# Side-chain changes in an antibody Fv modelled against a Lactobacillus cysteine desulfurase

A protein surface that mixes charged groups with exposed nonpolar side chains poses a double problem: a binder has to cover the nonpolar parts without taking water from charges it cannot compensate. The site considered here, on a cysteine desulfurase from an unclassified Lactobacillus, spreads such a mixture across helices, strands and loops. Every structure and outcome below is computational, decided by a model rather than an assay.

The target sequence, possibly a single domain of the protein, is: MLKEVNTIKGDDKSYRVNKNIKRYSLTDVGFAKTKRGNFVMQRSLDPMDPYTAKKKLKIAIDGDLKLLDMSTTDASGLRAIDIFKNTGDKEAIEQYHFLINNLLDREILEIDE

The starting antibody Fv is: VH: QVQLVQSGAEVKKPGESVKVSCKASGYTLTDYYMHWVRQAPGQGLEWMGWISMNTGYTQYNEKFKGRVTITADKSTSTAYMELSSLRSEDTAVYYCARALSFLLYWGQGTTVTVSS VL: DIQMTQSPSSLSASVGDRVTITCKASQNIYNNLAWYQQKPGKAPKLLISSATLWHSGVPSRFSGSGSGTDFTLTISSLQPEDFATYFCQQQLKSPLTFGQGTKVEIK

Computed backbone of the complex, before any changes:
Amino acid sequence: MLKEVNTIKGDDKSYRVNKNIKRYSLTDVGFAKTKRGNFVMQRSLDPMDPYTAKKKLKIAIDGDLKLLDMSTTDASGLRAIDIFKNTGDKEAIEQYHFLINNLLDREILEIDE
Amino acid sequence: QVQLVQSGAEVKKPGESVKVSCKASGYTLTDYYMHWVRQAPGQGLEWMGWISMNTGYTQYNEKFKGRVTITADKSTSTAYMELSSLRSEDTAVYYCARALSFLLYWGQGTTVTVSS
Amino acid sequence: DIQMTQSPSSLSASVGDRVTITCKASQNIYNNLAWYQQKPGKAPKLLISSATLWHSGVPSRFSGSGSGTDFTLTISSLQPEDFATYFCQQQLKSPLTFGQGTKVEIK
């Protein structure tokens, strides 16, 4: 659900859309537009297999660049999962942080404190 | 904006190899994938493989098993595709395409002609 | 390998016509489907990703629909610049196969 502040299942950090966000930055990091005008990206949490990955990061930002939805999902992109509970998920957690840090550095997201 | 520029056309004989380059400019990310896709005259598109520009990991279409090698030079933001043991059926336009997931940015194409 | 079958292979249409192109996957690919437009001598251009999402600069007359195995690209009112060949591609499983293409020609 699109909200001002969002947190993925099992994470202790929350995020919001960066106040300095630029619309053109979304294209560069892989967002595409829905019929309703929202922006969505989906990235593999497996650095070795971008297409047959078992786990994915899904991020949505509303058309006015105010609201955020975030989830980690299974391969279908439809079912939310908790990547922090599984001891075999160390690589998924590292990839998740890598992708989030890139969005922070590009002023797309910011940490909600 | 992102621009992909490929090396020029090549004329080759059967049994030779070809190495096509694809240089990316216009952004600073290194966590993307470079795909190679070819198109024979009058035919459709055929996916050959990809390389992670970040890690160097590759995946290939098994059809080209042992004949295709995709490499990258991160310092120059350039990917390479080498196809060995060329046959006349390898005559095609070879495209590179940059993806985070879908193939958003494409190079201009490199024509490779294999003739005796 | 996942086979992608487009229908029709070609069609003739007039400016202003509604055009529908279908793409069928040999197995469930969920929404992992892209549509490309290609004009002669040019690289393909991405139109639609994830079956229904628009990319920058793509006119709203293009729309994608479907999930699972059956997908459709629709051009609601064909324009002169839309005469081209259209390809679908699945990105669920390697090799990342394309459909054979649909050529849209002027009537």
């Amino acid at each position: 659900m699109l909200k001002e502040v969002n947190t993925i299942k099992g994470d202790d950090k929350s995020y919001r859309v960066n106040k300095n966000i630029k619309r053109y930055s979304l294209t560069d990091v892989g967002f595409a537009k829905t019929k309703r005008g929202n922006f969505v990206m989906q990235r593999s949490l497996d650095p070795m297999d971008p297409y047959t990955a078992k786990k994915k990061l899904k991020i949505a930002i509303d058309g006015d660049l105010k609201l955020l939805d975030m989830s980690t999902t299974d391969a279908s992109g439809l079912r939310a999962i908790d990547i922090f509970k599984n001891t075999g998920d160390k690589e998924a957690i590292e990839q998740y942080h890598f992708l989030i840090n890139n969005l922070l550095d590009r002023e797309i997201l910011e940490i909600d404190e | 904006q992102v621009q992909l520029v490929q090396s020029g056309a090549e004329v080759k004989k059967p049994g030779e190899s070809v190495k096509v380059s694809c240089k990316a400019s216009g952004y600073t990310l290194t966590d993307y994938y470079m795909h190679w896709v070819r198109q024979a005259p009058g035919q459709g598109l055929e996916w050959m493989g990809w390389i992670s520009m970040n890690t160097g990991y590759t995946q290939y279409n098994e059809k080209f098993k042992g004949r295709v090698t995709i490499t990258a030079d991160k310092s120059t933001s350039t990917a390479y595709m080498e196809l060995s043991s060329l046959r006349s059926e390898d005559t095609a336009v070879y495209y590179c395409a940059r993806a985070l997931s879908f193939l958003l940015y494409w190079g201009q194409g490199t024509t490779v002609t294999v003739s005796s | 390998d996942i086979q992608m079958t487009q229908s029709p292979s070609s069609l003739s249409a007039s400016v202003g016509d509604r055009v529908t192109i279908t793409c069928k996957a040999s197995q469930n690919i969920y929404n992992n489907l892209a549509w490309y437009q290609q004009k002669p001598g040019k690289a393909p251009k991405l139109l639609i990703s994830s079956a229904t999402l628009w990319h920058s600069g793509v006119p709203s007359r293009f729309s994608g629909s479907g999930s699972g195995t059956d997908f459709t690209l629709t051009i609601s009112s064909l324009q002169p610049e839309d005469f081209a060949t259209y390809f679908c591609q699945q990105q669920l499983k390697s090799p990342l196969t394309f459909g054979q293409g649909t050529k849209v020609e002027i009537k």

Binder residues carry the prefix H: or L: for the heavy or light chain, and target residues carry none. Numbering is sequential along each chain and follows no antibody scheme. Each step alters the incumbent, the best design so far, and is judged against it.

In the starting model, H:H35, H:S101, L:Q91 and L:L96 gather around target Y51, while H:Y33 and H:W50 rest against P50. CDR-L2 runs along target A32 to K35, and H:L100 lies against V29 and R43.

## Step 1: L:N32D

L:N32D, compared with the starting design, is predicted to enhance affinity for the target. The CDR-L1 asparagine only grazes target K56, whereas aspartate forms a salt bridge with it. The two side chains are nearly the same size, so the gain probably comes from the added negative charge. This variant becomes the incumbent.

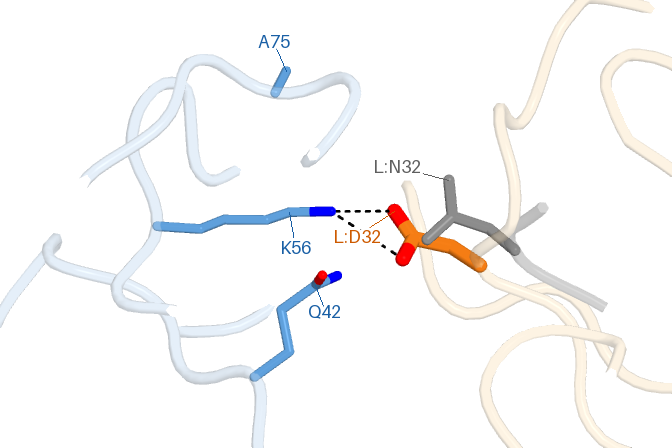
L:N32D is shown with target Q42, K56 and A75, with the old side chain gray, the new one orange and target residues blue. These views use one predicted model apiece and draw its polar contacts as dashes; a bond that most other predictions lack is treated as absent in the text.

## Step 2: L:Q91L and L:L92F

The variant with L:Q91L and L:L92F is expected to bind more strongly. In CDR-L3, leucine lies against target Y51 as glutamine does, while L:92 remains at the fringe of Y51 and T52. A nonpolar side chain plausibly suits the tyrosine ring better than an amide, although neither change is tested alone. Both are carried forward.

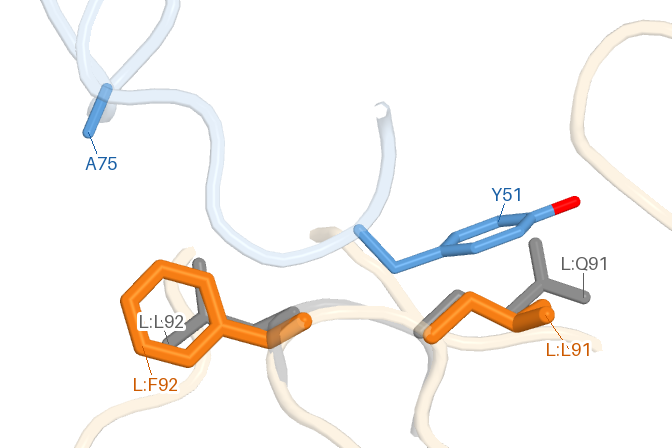
L:Q91L and L:L92F are shown with target Y51 and A75.

## Step 3: H:L29D and L:Y30A

The computed verdict on H:L29D with L:Y30A is reduced binding. Aspartate replaces leucine's packing against target R106 with a salt bridge, but alanine gives up most of tyrosine's contact with A75 and S76. A backbone hydrogen bond between L:K93 and Y51 also disappears. The new ion pair apparently fails to repay these losses, and the incumbent stands.

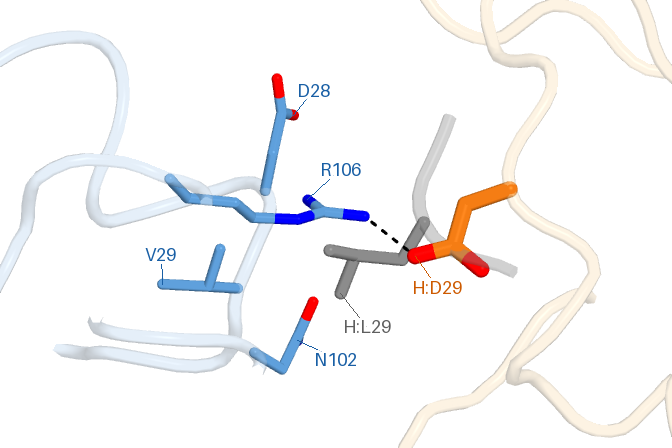
H:L29D is shown with target D28, V29, N102 and R106.

## Step 4: H:W50M, H:L100Q, L:T52D and L:H55L

Together, H:W50M, H:L100Q, L:T52D and L:H55L are predicted to preserve affinity. Methionine retains target P50 and Y51 but not D49, and glutamine still covers V29 and R43 without the backbone hydrogen bond to R43. L:52 stays marginal to K33, and L:55 withdraws from A32. Elsewhere, H:L104 reaches T27 and the bond from L:K93 to Y51 lapses. The losses seem either minor or compensated, and the changes are not kept.

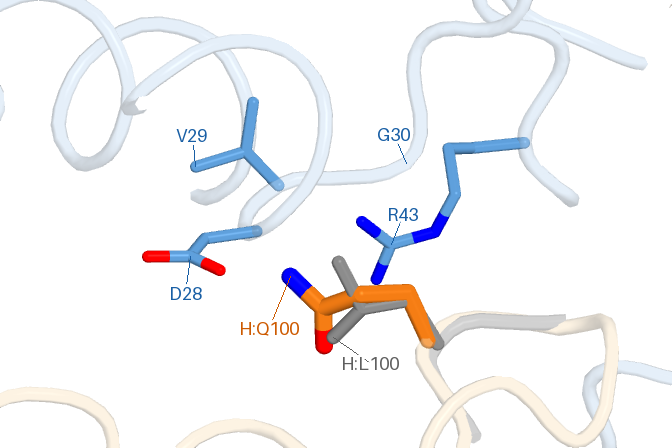
H:L100Q is shown with target D28, V29, G30 and R43.

## Step 5: H:Y33K

The H:Y33K variant is expected to bind less strongly. Lysine still touches target P50, but it replaces an aromatic ring, a good partner for proline, with a positive charge near R43. Repulsion and poorer packing are both plausible causes. L:K93 also loses its bond to Y51, while H:L104 gains contact with T27 and L:N31 a hydrogen bond to Q42. The tyrosine stays.

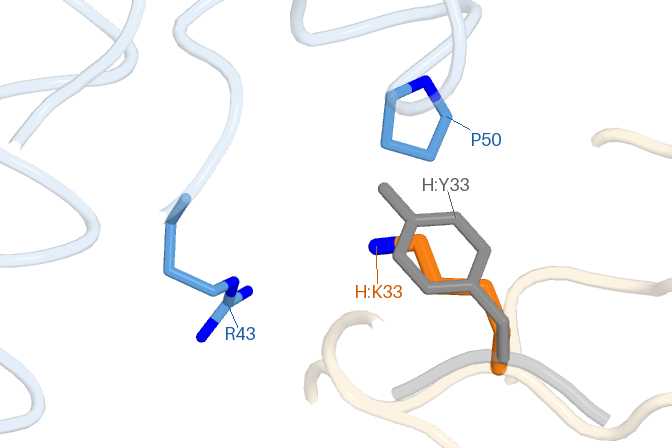
H:Y33K is shown with target R43 and P50.

## Step 6: L:L53T

The modelled verdict on L:L53T is reduced binding. This CDR-L2 leucine spans target A32, K33, T34 and V40, whereas the shorter, more polar threonine no longer reaches V40. These strands therefore appear to reward a nonpolar side chain long enough to cover the whole patch. The incumbent keeps leucine.

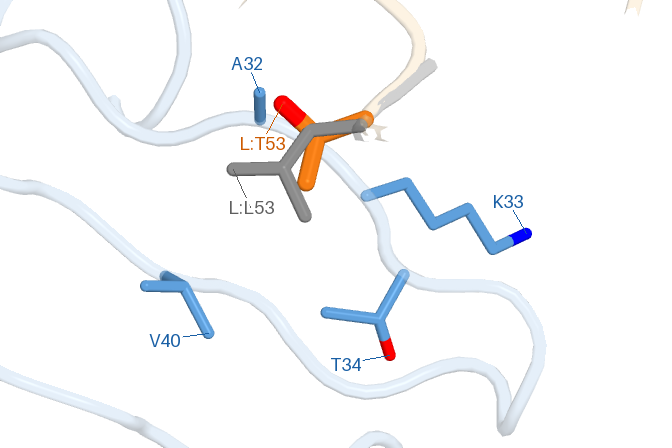
L:L53T is shown with target A32, K33, T34 and V40.

## Step 7: H:D31M, H:Y33I, H:Y105R and L:K93V

Compared with the incumbent, the combination of H:D31M, H:Y33I, H:Y105R and L:K93V is predicted to reduce affinity. Methionine retains contact with target F98, and isoleucine with P50. Polar links fare worse: H:31 loses its salt bridge to R43, H:105 its hydrogen bond to D28, and L:93 its backbone bond to Y51. Their combined loss may explain the decline, but no single change can be blamed. All are discarded.

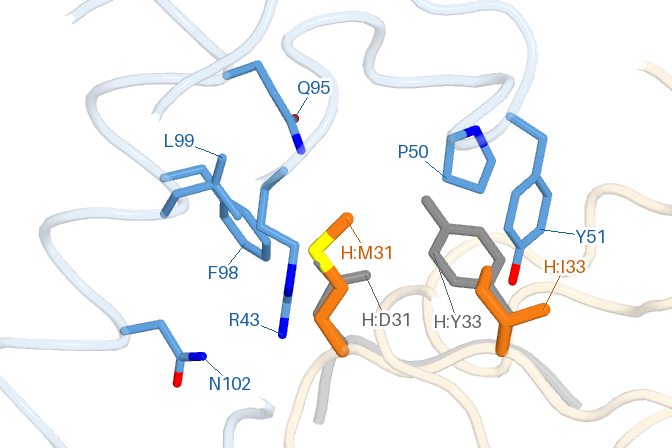
H:D31M and H:Y33I are shown with target residues including R43, P50, Y51 and F98.

## Step 8: H:N54S, L:T52D, L:F92G and L:K93I

The variant carrying H:N54S, L:T52D, L:F92G and L:K93I is expected to bind about as strongly as the incumbent. H:54 has no persistent contact in either form, L:52 only skims target K33, and L:92 only skims Y51 and T52. Isoleucine at L:93 lacks the backbone bond to Y51, and H:W50 and H:Q59 release D49, without evident net cost. The tolerance of glycine at L:92 hints that L:Q91L matters more in step 2. The incumbent is retained.

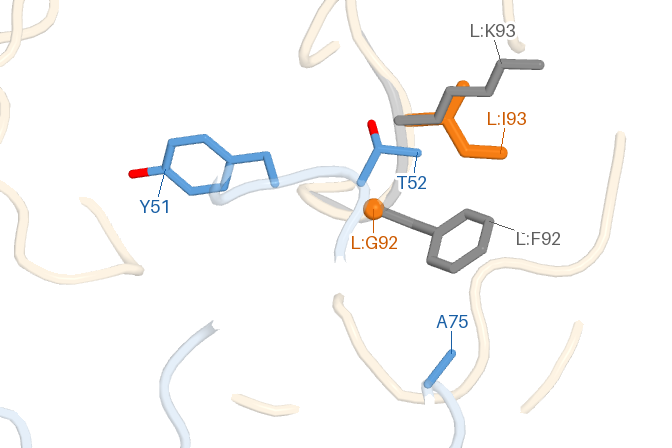
L:F92G and L:K93I are shown with target Y51, T52 and A75.

## Step 9: H:Y57R

The computed verdict on H:Y57R is unchanged binding. Arginine lies against target M48 as the CDR-H2 tyrosine does, perhaps using its aliphatic stem in place of the ring. H:W50 again loses D49 without apparent penalty. The change is not adopted.

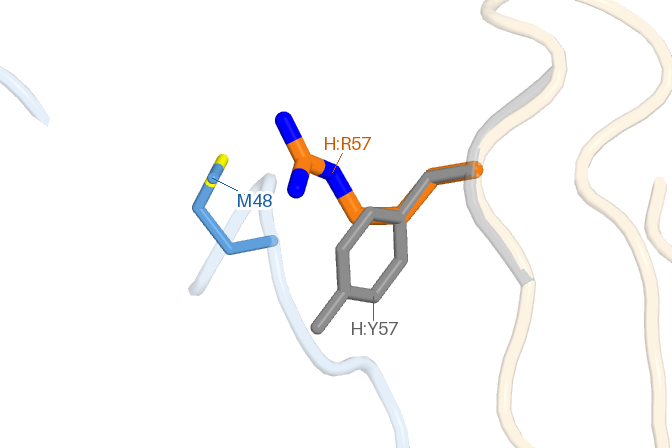
H:Y57R is shown with target M48.

## Step 10: H:L29Y and H:Y57F

H:L29Y with H:Y57F is predicted to preserve affinity. Tyrosine takes over leucine's contact with target R106, and phenylalanine maintains that with M48, suggesting that the hydroxyl at H:57 is dispensable. H:R98 gains a hydrogen bond to the D28 backbone, while H:W50 and H:Q59 part from D49. Neither change is carried forward.

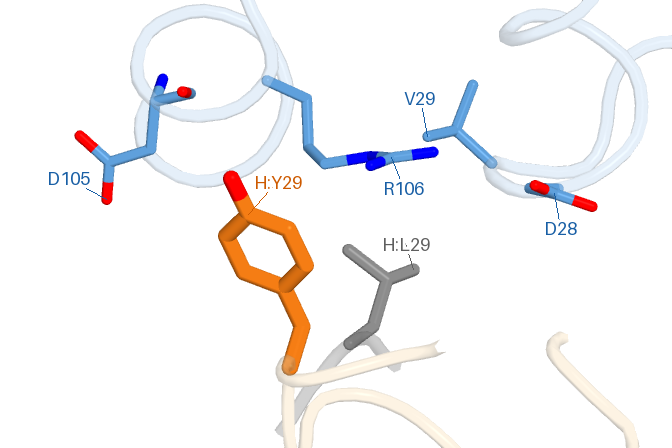
H:L29Y is shown with target D28, V29, D105 and R106.

## Step 11: H:L29R

The H:L29R variant is expected to bind about as strongly as the incumbent. Where leucine rests against target R106, arginine packs against N102 and hydrogen bonds to it, while bringing its own positive charge close to R106. These effects may cancel, or this CDR-H1 position may simply contribute little. Leucine remains.

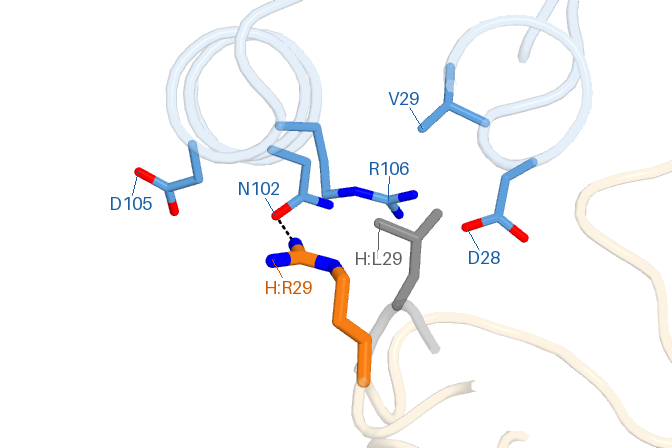
H:L29R is shown with target D28, V29, N102, D105 and R106.

## Step 12: H:D31Y

The modelled verdict on H:D31Y is unchanged binding. Tyrosine gives up the salt bridge to target R43 but covers N102 as well as F98, and L:H55 slips away from A32. The ion pair thus seems replaceable, at least when broader packing takes its place. The incumbent keeps aspartate.

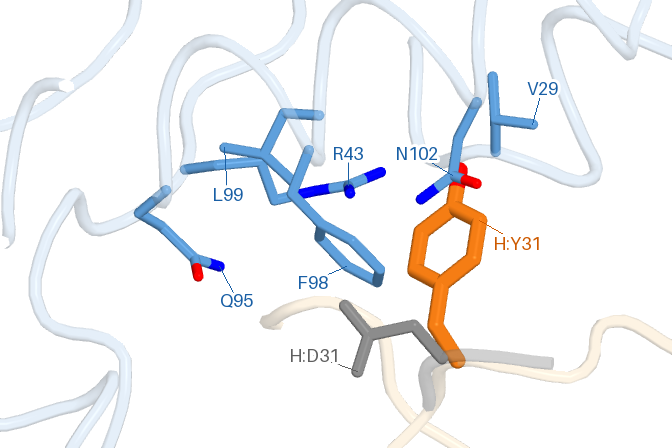
H:D31Y is shown with target residues including R43, F98 and N102.

## Step 13: H:Y32G, H:Y57K, H:S101F and L:L91I

Together, H:Y32G, H:Y57K, H:S101F and L:L91I are predicted to enhance affinity. Phenylalanine in CDR-H3 keeps serine's backbone hydrogen bond to target Y51 and adds packing against Q42 and Y51. Isoleucine still meets Y51, lysine still meets M48, and H:32 has no lasting contact before or after.

New hydrogen bonds join the H:D31 backbone to R43, L:D32 to Q42 and L:S56 to T27, while H:W50 loses its packing with D49, L:Y30 with A75 and L:H55 with A32. Fuller enclosure of Y51 is an attractive explanation, but the gain belongs to the set as a whole. This variant becomes the incumbent.

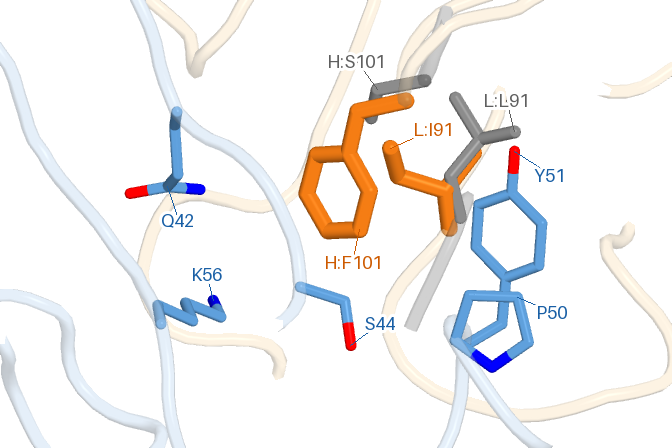
H:S101F and L:L91I are shown with target Q42, S44, P50, Y51 and K56.

## Step 14: L:I91G

The L:I91G variant is expected to bind far less strongly. Isoleucine presses against target Y51, which glycine scarcely reaches. Removing the side chain probably leaves a cavity beside the ring and may loosen CDR-L3. L:S56 also loses its bond to T27, and new contacts from H:Y27 to D28, H:D31 to R106 and L:Y30 to A75 do not compensate. Isoleucine is retained.

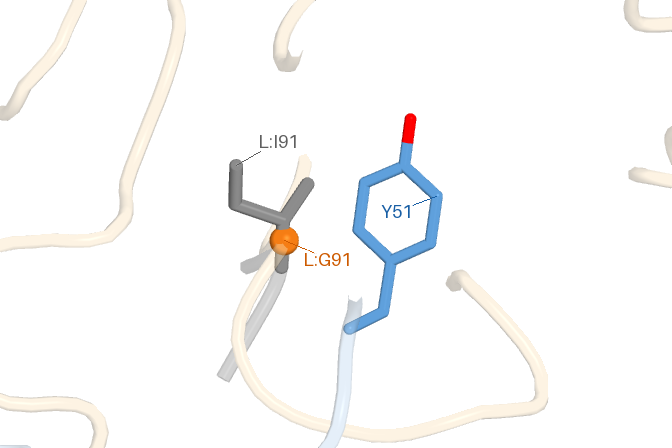
L:I91G is shown with target Y51.

## Step 15: L:N31D, L:D32K, L:H55R and L:F92P

The computed verdict on L:N31D, L:D32K, L:H55R and L:F92P is greatly reduced binding. The variant cannot be placed reliably on the target, so only the old contacts offer clues. L:N31, L:H55 and L:F92 touch the target lightly, whereas L:D32 bonds to Q42 and pairs with K56. Lysine there would likely repel K56, and proline could distort CDR-L3, but both explanations are conjecture. The incumbent stands.

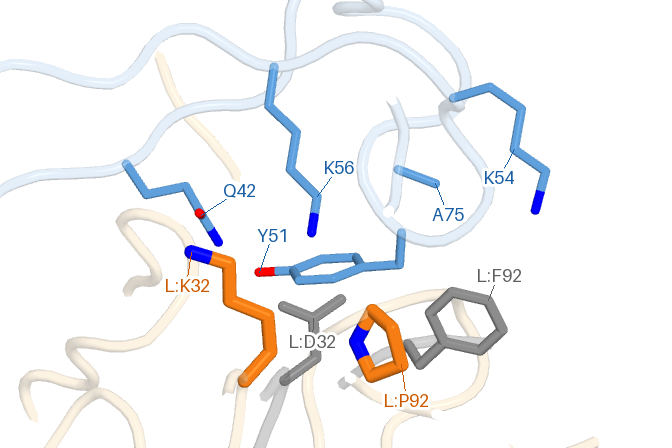
L:F92P and L:D32K, laid onto the incumbent's pose, are shown with target Q42, Y51, K54, K56 and A75.

## Step 16: H:L100W, H:Y105T, L:L53Y and L:W54H

The combination of H:L100W, H:Y105T, L:L53Y and L:W54H is predicted to reduce affinity. Tryptophan at H:100 adds target D28 to its contacts, but threonine forfeits the hydrogen bond to that residue. In CDR-L2, tyrosine loses A32 and K33, and histidine keeps the backbone bond to K33 without tryptophan's packing along K33 to K35.

Elsewhere, R106 gains a salt bridge with H:D31 but also a like-charged neighbour in H:R98. H:L104 meets G30, and the hydrogen bonds from H:D31 to R43 and L:S56 to T27 vanish. Thinner coverage of the strand is a plausible cause, consistent with step 6, though it is not isolated. No change is kept.

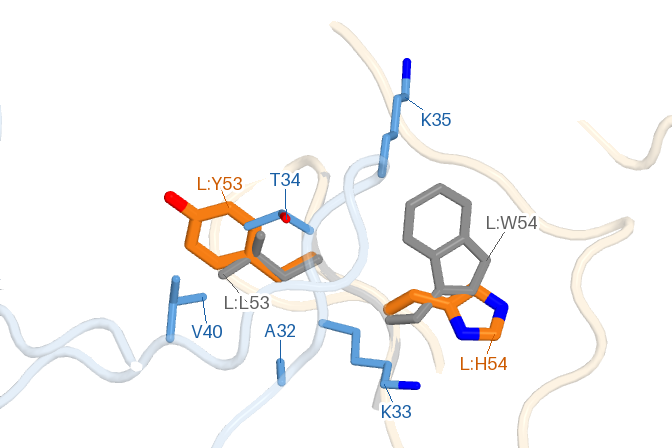
L:L53Y and L:W54H are shown with target A32, K33, T34, K35 and V40.

## Step 17: H:G32D, H:Y33F, H:L100N and L:D32N

The variant with H:G32D, H:Y33F, H:L100N and L:D32N is expected to bind far less strongly. H:32 still lacks a stable contact, and phenylalanine retains target P50. Asparagine at H:100 holds on to R43 but trades packing against V29 for a hydrogen bond to its backbone. At L:32, asparagine hydrogen bonds to Q42 and K56 but cannot form the salt bridge.

Undoing step 1 probably contributes, perhaps alongside the lost nonpolar contact with V29. New contacts from H:D31 to R106 and H:L104 to G30 do not rescue the variant, and it is discarded.

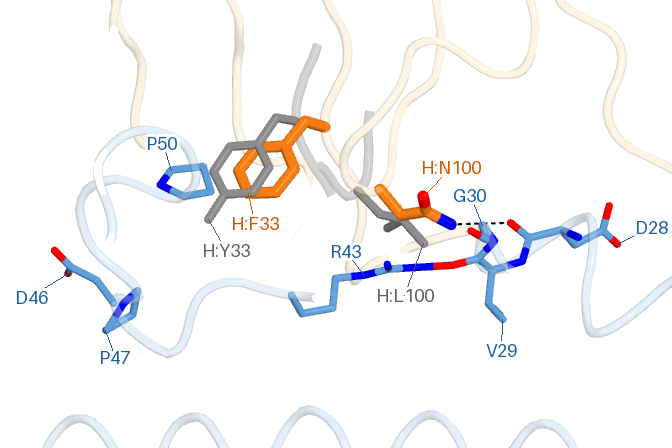
H:L100N and H:Y33F are shown with target residues including V29, R43 and P50.

## The resulting design

The best design overall is the incumbent from step 13, which has a confidently modelled interface and is predicted to bind far better than the start. It carries H:Y32G, H:Y57K, H:S101F, L:N32D, L:Q91I and L:L92F.

Its sequence is: VH: QVQLVQSGAEVKKPGESVKVSCKASGYTLTDGYMHWVRQAPGQGLEWMGWISMNTGKTQYNEKFKGRVTITADKSTSTAYMELSSLRSEDTAVYYCARALFFLLYWGQGTTVTVSS VL: DIQMTQSPSSLSASVGDRVTITCKASQNIYNDLAWYQQKPGKAPKLLISSATLWHSGVPSRFSGSGSGTDFTLTISSLQPEDFATYFCQQIFKSPLTFGQGTKVEIK

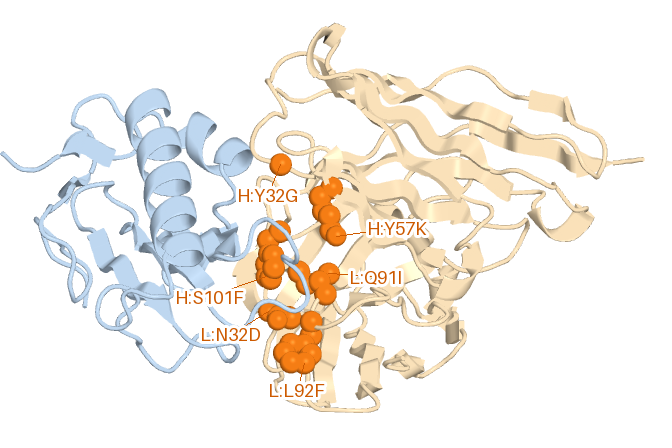
The final complex is shown with the target pale blue, the binder pale orange and the side chains that differ from the start as orange spheres.

## What the target asks of a binder

The predictions favor close, largely nonpolar enclosure of target Y51. Leucine or isoleucine at L:91 serves this purpose alongside H:H35, H:W50 and L:L96. Phenylalanine at H:101 fits the same picture, although its benefit is never isolated. They also favor a carboxylate at L:32 facing K56, and leucine at L:53 reaching from A32 to V40. Tyrosine at H:33 is preferred to lysine beside P50 and R43. With less certainty, since the evidence comes from combined changes, they support keeping L:W54 along K33 to K35, H:Y105 at D28, L:Y30 at S76, and a side chain at H:100 that covers V29.

The other positions tested mostly allow more freedom. H:29 accepts tyrosine or arginine, H:31 accepts tyrosine, H:57 accepts aromatic or long basic side chains against M48, and L:52, L:92 and L:93 tolerate some substitution. The models argue against emptying L:91, shortening L:53 to threonine or placing a positive charge at H:33, and probably against neutralizing or reversing the charge at L:32. A new salt bridge to R106 does not make up for the accompanying losses in any variant that forms one.